The target was the putative pre-16S rRNA nuclease of Buchnera aphidicola. Its site centred on a stretch of strand and loop residues and the end of a nearby helix, and the binder was a nanobody (VHH).

Target sequence: MLILSFDFGTKNIGAAIGQNITYTAHALNSIKVIKGIPDWKKISYLIKYWMPKLIIVGYPLHMDGSKQKMTQKTIIFSKLLKKKYHIDVQLHDERLTTIEAKSILYTNGGYKKLKKKNIDSLSAALILESWFQKTKFKKI

Starting nanobody: QVQLVESGGGLVQAGGSLRLSCAASGFTHKILEMAWYRQAPGKEREWVAAIEFDYGITKYADSVKGRFTISRDNAKNTVYLQMNSLKPEDTAVYYCYVFSRGQYWGQGTQVTVSA

Modelled complex:
């Protein structure tokens, strides 16, 4: 089965596609957010193209116990995905993926690979891979 | 039309080596990953190794780490599985897997490792 993941942000949304046969995820082109509005046409294209059975959305960690504005925006985004596409959406808590994405891109492509959109989509892939490790699949 | 052609299987004595290849053709969408799976008689199909195409990242099952190497020919959609230090437990049908817009399986190639 195919799984689509998002790393939600106020200017860019990272996207990745994965599958439960090798438990791997692949970064996709990031999605623009213009005036606080995600590019829903691009999101709809991804869903029509991949036909995922599940969507994973990265859940920003709260560092000091207080509610973050990004946390609420992420929850709203997740609810809109469920409402628009009727696909199950799960939040997954993975706070270190942006740091890990930077390290991977630096190692494989140096400074040119550190553009924000590359980081966001690789973070979405790492979120999905982290989700796979938590929820093992027994069959191919 | 999509085609996966596996080759390189055969009979080998324990401690020997084999090199499998899988040639993918007819894909109209970008290939994201190619992998090898195997299925021994009476067992479920299990993952062996994978290579991701954008960054070239390789991954291996614990049972084959240090003995098997997955690689690709960048000019072709072809991957190889170099299998060294083969054991009777490695006896199986080996399947090529492709992740593109969908998931695709080869017909399989038999690997038999005799004592």
């Amino acid at each position: 089965m195919l799984i689509l993941s998002f790393d939600f942000g106020t200017k860019n949304i990272g996207a990745a596609i994965g599958q439960n046969i090798t438990y791997t995820a692949h970064a996709l082109n990031s999605i623009k957010v213009i005036k606080g509005i995600p590019d829903w046409k691009k999101i709809s294209y991804l869903i029509k193209y991949w036909m995922p059975k599940l969507i994973i959305v990265g859940y920003p960690l709260h560092m000091d116990g207080s509610k973050q504005k990004m946390t609420q925006k992420t929850i709203i985004f997740s609810k809109l995905l469920k409402k628009k596409y009727h696909i199950d959406v799960q939040l997954h808590d993975e706070r270190l993926t942006t740091i890990e994405a930077k390290s991977i891109l630096y190692t494989n492509g140096g400074y040119k690979k550190l553009k924000k959109k590359n980081i966001d989509s690789l973070s979405a892939a790492l979120i999905l891979e982290s989700w796979f490790q938590k929820t093992k699949f027994k069959k191919i | 039309q999509v085609q996966l052609v596996e080759s390189g299987g055969g009979l080998v004595q324990a401690g020997g080596s084999l090199r499998l290849s899988c040639a993918a053709s007819g894909f109209t969408h970008k290939i994201l990953e190619m992998a090898w799976y195997r299925q021994a008689p009476g067992k479920e199909r299990e993952w062996v190794a994978a290579i991701e195409f954008d960054y070239g990242i390789t991954k291996y099952a614990d049972s084959v780490k240090g003995r098997f190497t997955i690689s690709r020919d960048n000019a072709k959609n072809t991957v190889y599985l170099q299998m060294n230090s083969l054991k009777p437990e490695d006896t199986a049908v080996y399947y090529c897997y492709v992740f593109s817009r969908g998931q695709y399986w080869g017909q399989g190639t038999q690997v038999t490792v005799s004592a």

Residues are numbered sequentially along each chain, not by an antibody scheme. The starting design engaged mainly target Q19, I21, T22, T24, H26, Y49 and W50, using all three CDR loops and part of the framework. All structures and binding outcomes described here were predicted by computation, and none was measured.

## Mutant 1: R101Y

R101Y, in CDR3, was inferior to the starting design by the score. The arginine had rested against target Y49. A tyrosine could in principle stack there, but the mutant could not be placed reliably, so its contacts remained unknown.

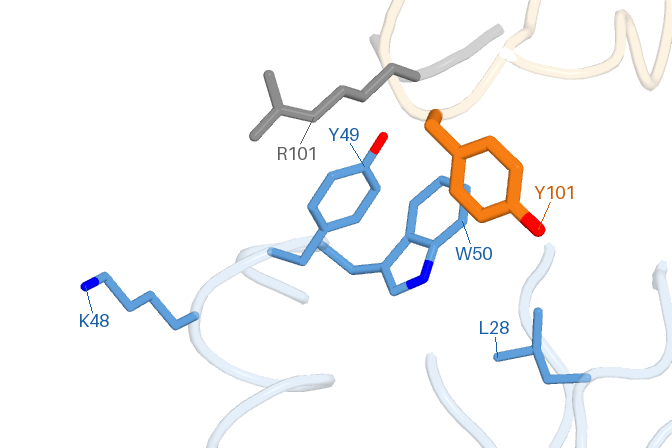
R101Y is shown with the old side chain in gray, the new one in orange and target L28, K48, Y49 and W50 in blue. Each close-up shows one of several predicted models, with close polar atoms joined by dashes; a bond that most other predictions lack is treated as absent in the text.

## Mutant 2: L32T

With L32T in CDR1, computed binding went down. The leucine had lain against target H26 and W50. No dependable pose emerged for the mutant, but the shorter, more polar threonine may have covered these aromatic rings less well.

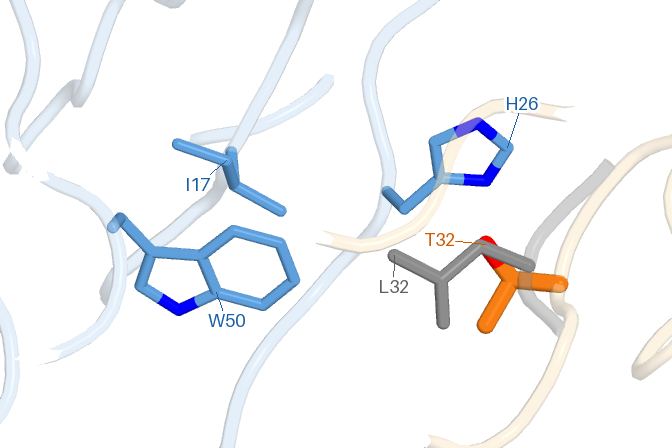
L32T is laid onto the earlier design's pose, beside target I17, H26 and W50.

## Mutant 3: K59E

The CDR2 change K59E was predicted to be deleterious. The lysine had formed a salt bridge with target E129. Reversing the charge plausibly turned attraction into repulsion, although the model was too uncertain to show this.

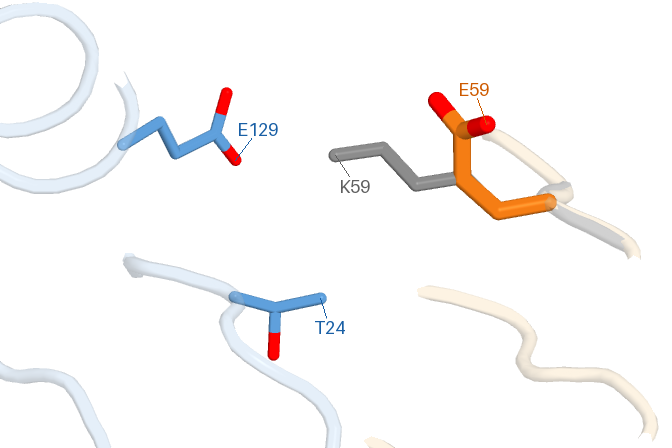
K59E is superimposed on the earlier design's pose, with target T24 and E129.

## Mutant 4: R101I

The calculation disfavored R101I relative to the starting design. What became of the contact between this CDR3 position and target Y49 was unresolved. Since neither an aromatic nor an aliphatic replacement matched arginine, its charge or flexible reach may have mattered.

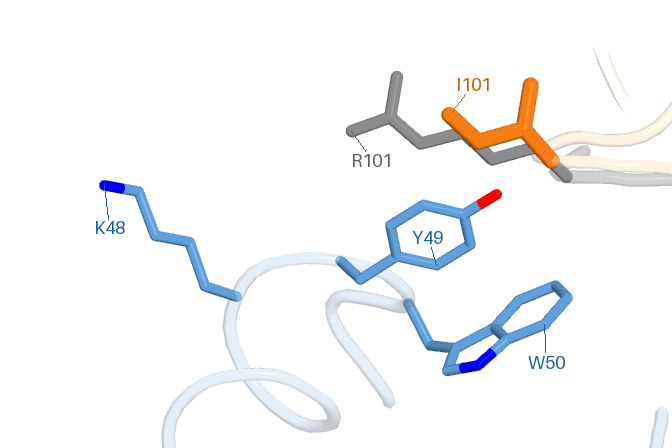
R101I is shown near target K48, Y49 and W50.

## Mutant 5: L32W

L32W was superior by the score and became the best design so far. The tryptophan kept the leucine's contacts with target H26 and W50 and also reached target L28, suggesting that its broad ring covered this largely nonpolar patch more fully. Elsewhere, binder Q103 gained a hydrogen bond to target Q19, while binder W47 and Y55 lost contact with target T22 and L105, respectively.

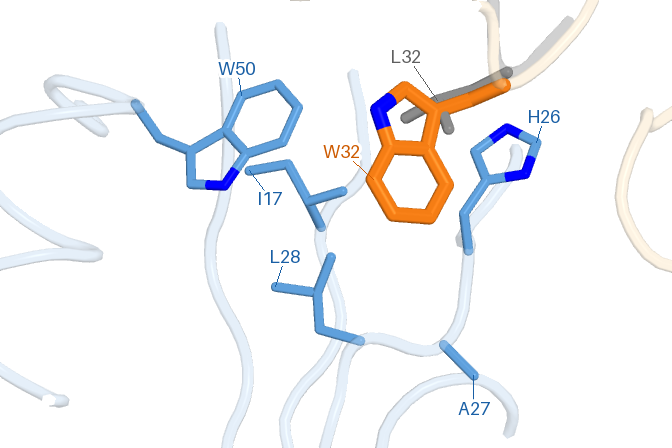
L32W is shown with target I17, H26, A27, L28 and W50.

## Mutant 6: Q103E

Q103E, made in CDR3 of the L32W design, was expected to hurt binding. The glutamine had touched target L2 and hydrogen-bonded to target Q19. The mutant's placement was uncertain, but glutamate lacks the amide's hydrogen-bond donor and would bring a charge near a leucine, and either could have been costly.

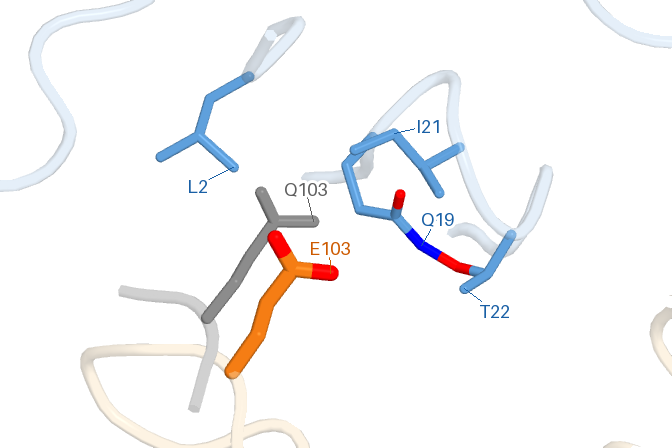
Q103E is shown beside target L2, Q19, I21 and T22.

## Mutant 7: D54G+Y97E

D54G+Y97E was inferior by the score to the L32W design. In CDR2, D54 had only grazed target A27, whereas Y97 in CDR3 had hydrogen-bonded to target Q19 and lain against Q19 and T22. Losing the tyrosine seemed the likelier cause, but there was no trustworthy pose and the changes were not tested separately.

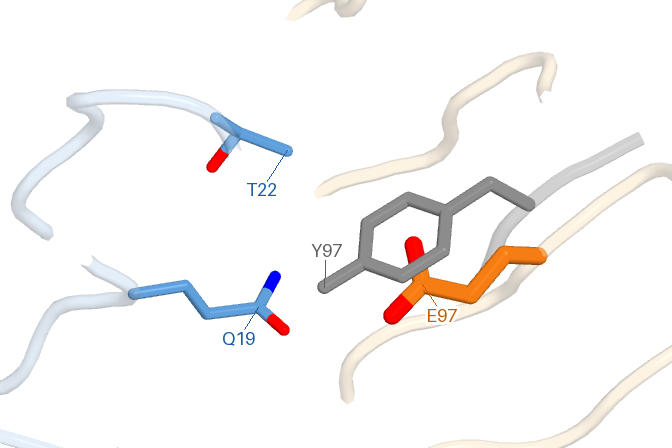
The Y97E change is shown with target Q19 and T22.

## Mutant 8: W32V

Computed binding went down sharply with W32V. The CDR1 tryptophan had spanned target H26, L28 and W50. Although the mutant gave no reliable structure, valine was probably too small to span that patch, in keeping with the earlier threonine result.

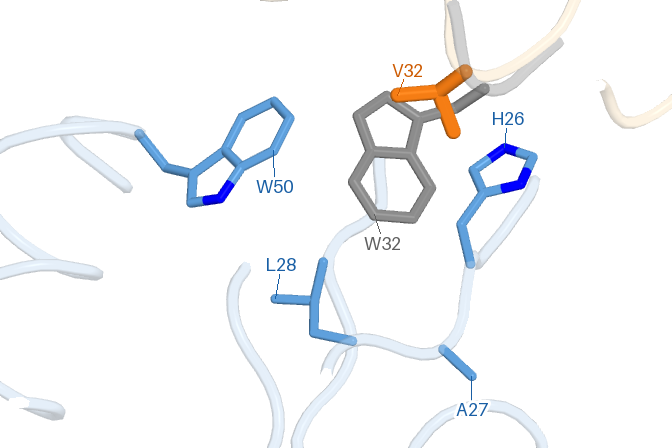
W32V is shown against target H26, A27, L28 and W50.

## Mutant 9: E33D+E52D

E33D+E52D was favored by the calculation, and both changes joined L32W in the best design so far. Each shortened an acidic side chain while keeping its charge. In CDR1, D33 retained the glutamate's hydrogen bonds to target T24 and H26 and also bonded to target Q19, though it no longer pressed against T24. In CDR2, position 52 only brushed target H26 before and after.

Binder D54 gained a hydrogen bond to target H26, and binder A50 met target T22. The salt bridge from binder K59 disappeared, as did the packing of binder Y37 and F99 against target T22 and H26, respectively. Shorter acids may have suited this polar cluster better, but neither change could be credited alone.

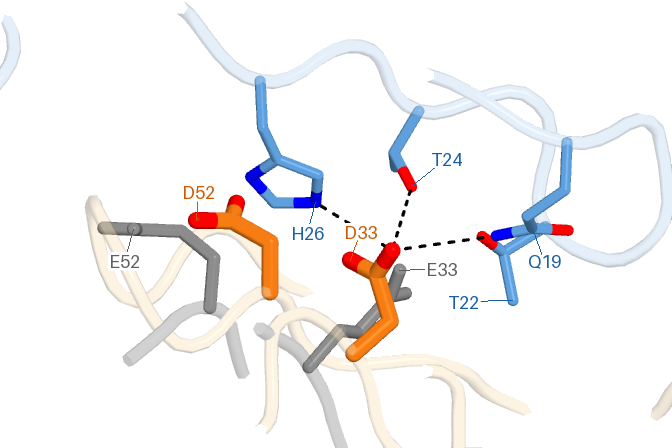
E33D+E52D is shown with target Q19, T22, T24 and H26.

## Mutant 10: R101Y

On this new background, R101Y was predicted to be strongly deleterious. The arginine's packing against target Y49 gave way to a backbone hydrogen bond, and the nanobody shifted. Binder H29 and D33 lost their hydrogen bonds to target Y49 and Q19, respectively, and binder W32 exchanged target L28 for I17. R101 may therefore have helped to hold the orientation on which the CDR1 contacts depended.

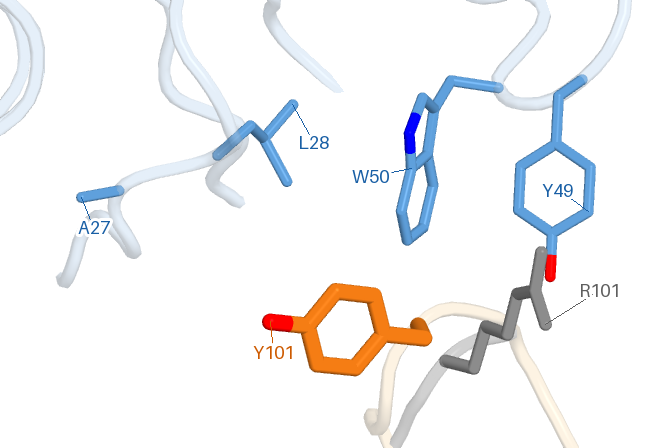
R101Y is shown with the old binder laid onto the new pose, near target A27, L28, Y49 and W50.

## Mutant 11: Y97M

By the score, Y97M was far inferior to the best design so far. The CDR3 tyrosine had hydrogen-bonded to target Q19 and nestled against Q19, I21 and T22, whereas methionine only skimmed Q19 and T22. Binder D33 and D54 lost their hydrogen bonds to target Q19 and H26, respectively, and binder F99 lost contact with target I17.

Binder K59 regained its salt bridge and binder Q103 bonded to target Q19, but these did not compensate. The position appeared to need the tyrosine's combination of a ring and a hydroxyl.

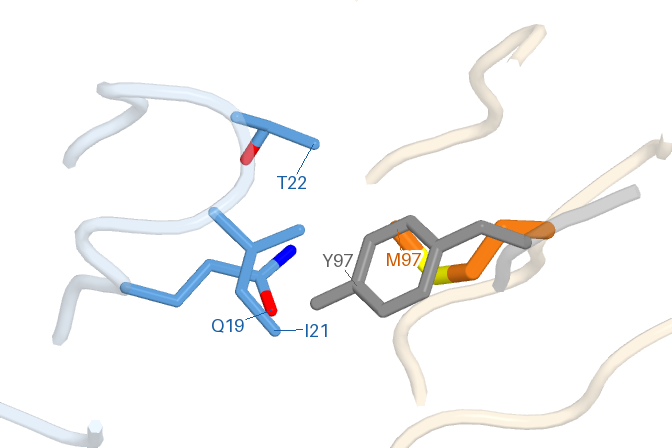
Y97M is shown beside target Q19, I21 and T22.

## Mutant 12: W32Y+F99N

The calculation strongly disfavored W32Y+F99N. Binder W32 had covered target H26, L28 and W50, and F99 in CDR3 had sat among target L2, I17, Q19 and W50. The mutant could not be positioned with confidence. A smaller ring and a small polar amide presumably offered less nonpolar surface around target W50, though each change's share was unknown.

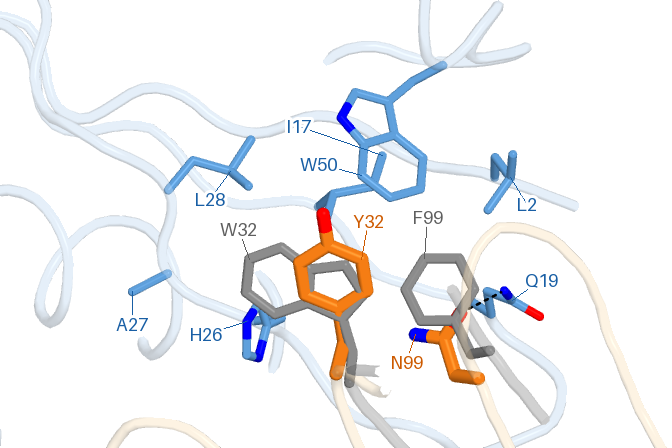
W32Y+F99N is shown among target L2, I17, Q19, H26, L28 and W50.

## Mutant 13: G102R

Computed binding went up with G102R, which was carried forward in the best design so far. The CDR3 glycine had made no persistent contact. Arginine hydrogen-bonded to the backbone of target Y49 and W50 and lay along target M51. Backbone carbonyls are often exposed where a helix ends, which probably suited a long, positively charged donor.

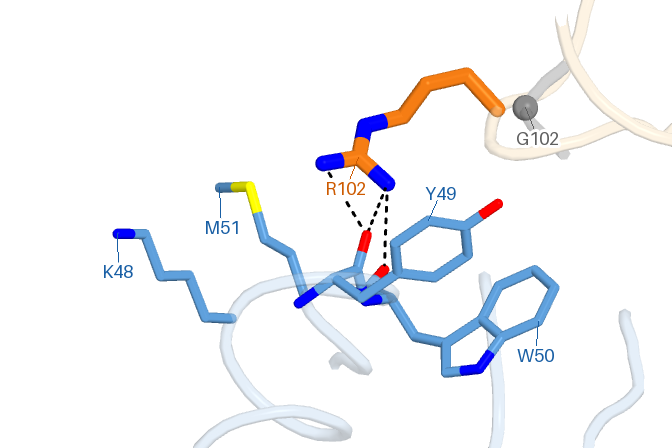
G102R is shown with target K48, Y49, W50 and M51.

## Mutant 14: Y55H

Y55H, in CDR2, was predicted to be roughly neutral and was not kept. The tyrosine had made a backbone hydrogen bond with target K113 and leaned on target K113, L114 and K117, while histidine made only glancing contact with target A25 and Y111. The contacts did not explain why this loss cost so little.

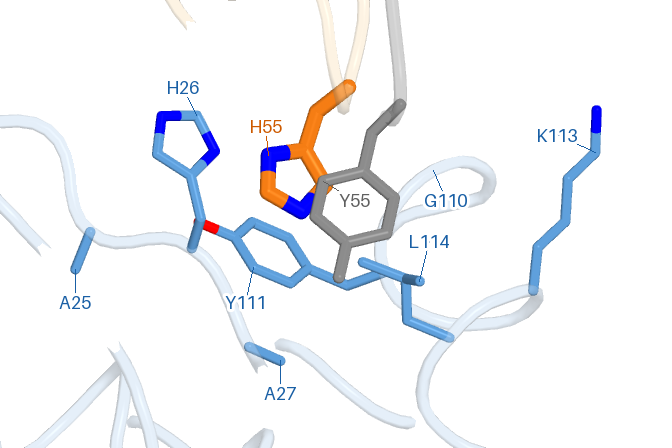
Y55H is shown near target A25, Y111, K113 and L114.

## Mutant 15: A35S

A35S, in CDR1, was expected to hurt binding greatly. Alanine and serine alike scarcely reached target T22, so direct contact did not account for the result. Binder D54 lost its hydrogen bond and packing with target H26, binder D33 traded its bond to target Q19 for one to T24, and binder F99 gained contact with target H26. The added hydroxyl may have disturbed this network indirectly.

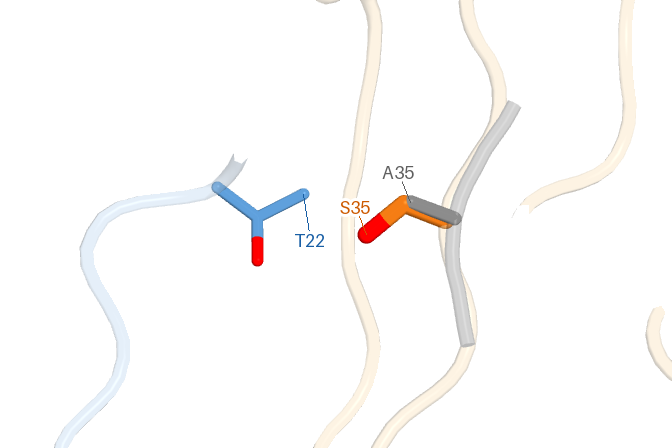
A35S is shown next to target T22.

## Mutant 16: W32L+Q103H

W32L+Q103H was inferior by the score to the best design so far. Leucine in CDR1 still met target H26 and W50 but no longer reached L28. In CDR3, the glutamine had bonded to the backbone of target M1 and touched target L2, whereas histidine rested on target Q19. Binder Y55 also switched its hydrogen bond from target K113 to the backbone of target A27. The outcome agreed with the earlier preference for tryptophan, but the histidine may also have contributed.

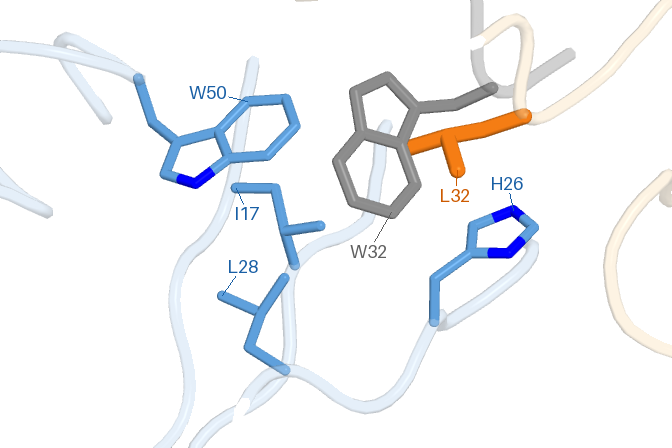
The W32L change is shown with target I17, H26, L28 and W50.

## The final design and the target's preferences

The best design overall was mutant 13, carrying L32W+E33D+E52D+G102R. It was far superior to the starting design by the score, and its interface was predicted with confidence.

Final nanobody: QVQLVESGGGLVQAGGSLRLSCAASGFTHKIWDMAWYRQAPGKEREWVAAIDFDYGITKYADSVKGRFTISRDNAKNTVYLQMNSLKPEDTAVYYCYVFSRRQYWGQGTQVTVSA

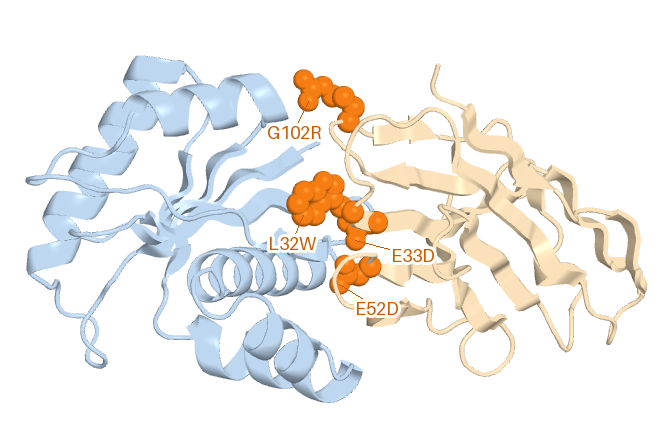
The final complex is shown with the target in pale blue, the binder in pale orange and the side chains that differ from the start as orange spheres.

The predictions favored an aromatic core on the binder: a large ring at position 32 over target H26, L28 and W50, and a tyrosine at 97 that both packed and hydrogen-bonded at target Q19. Binder F99 filled the adjoining nonpolar patch, although it was never changed alone. Beside this core, the paired short acids at binder positions 33 and 52 were preferred, with binder D33 bonding to target Q19 and H26 and binder D54 to H26. At the helix end, the calculation favored arginines at binder positions 101 and 102, which donated hydrogen bonds to the target backbone around Y49 and W50.

Binder position 55 tolerated histidine, and the K59 salt bridge appeared dispensable, although glutamate there was disfavored in the starting design. The other choices the predictions argued against were small side chains at binder position 32, serine at 35, methionine at 97, tyrosine or isoleucine at 101, and glutamate at 103.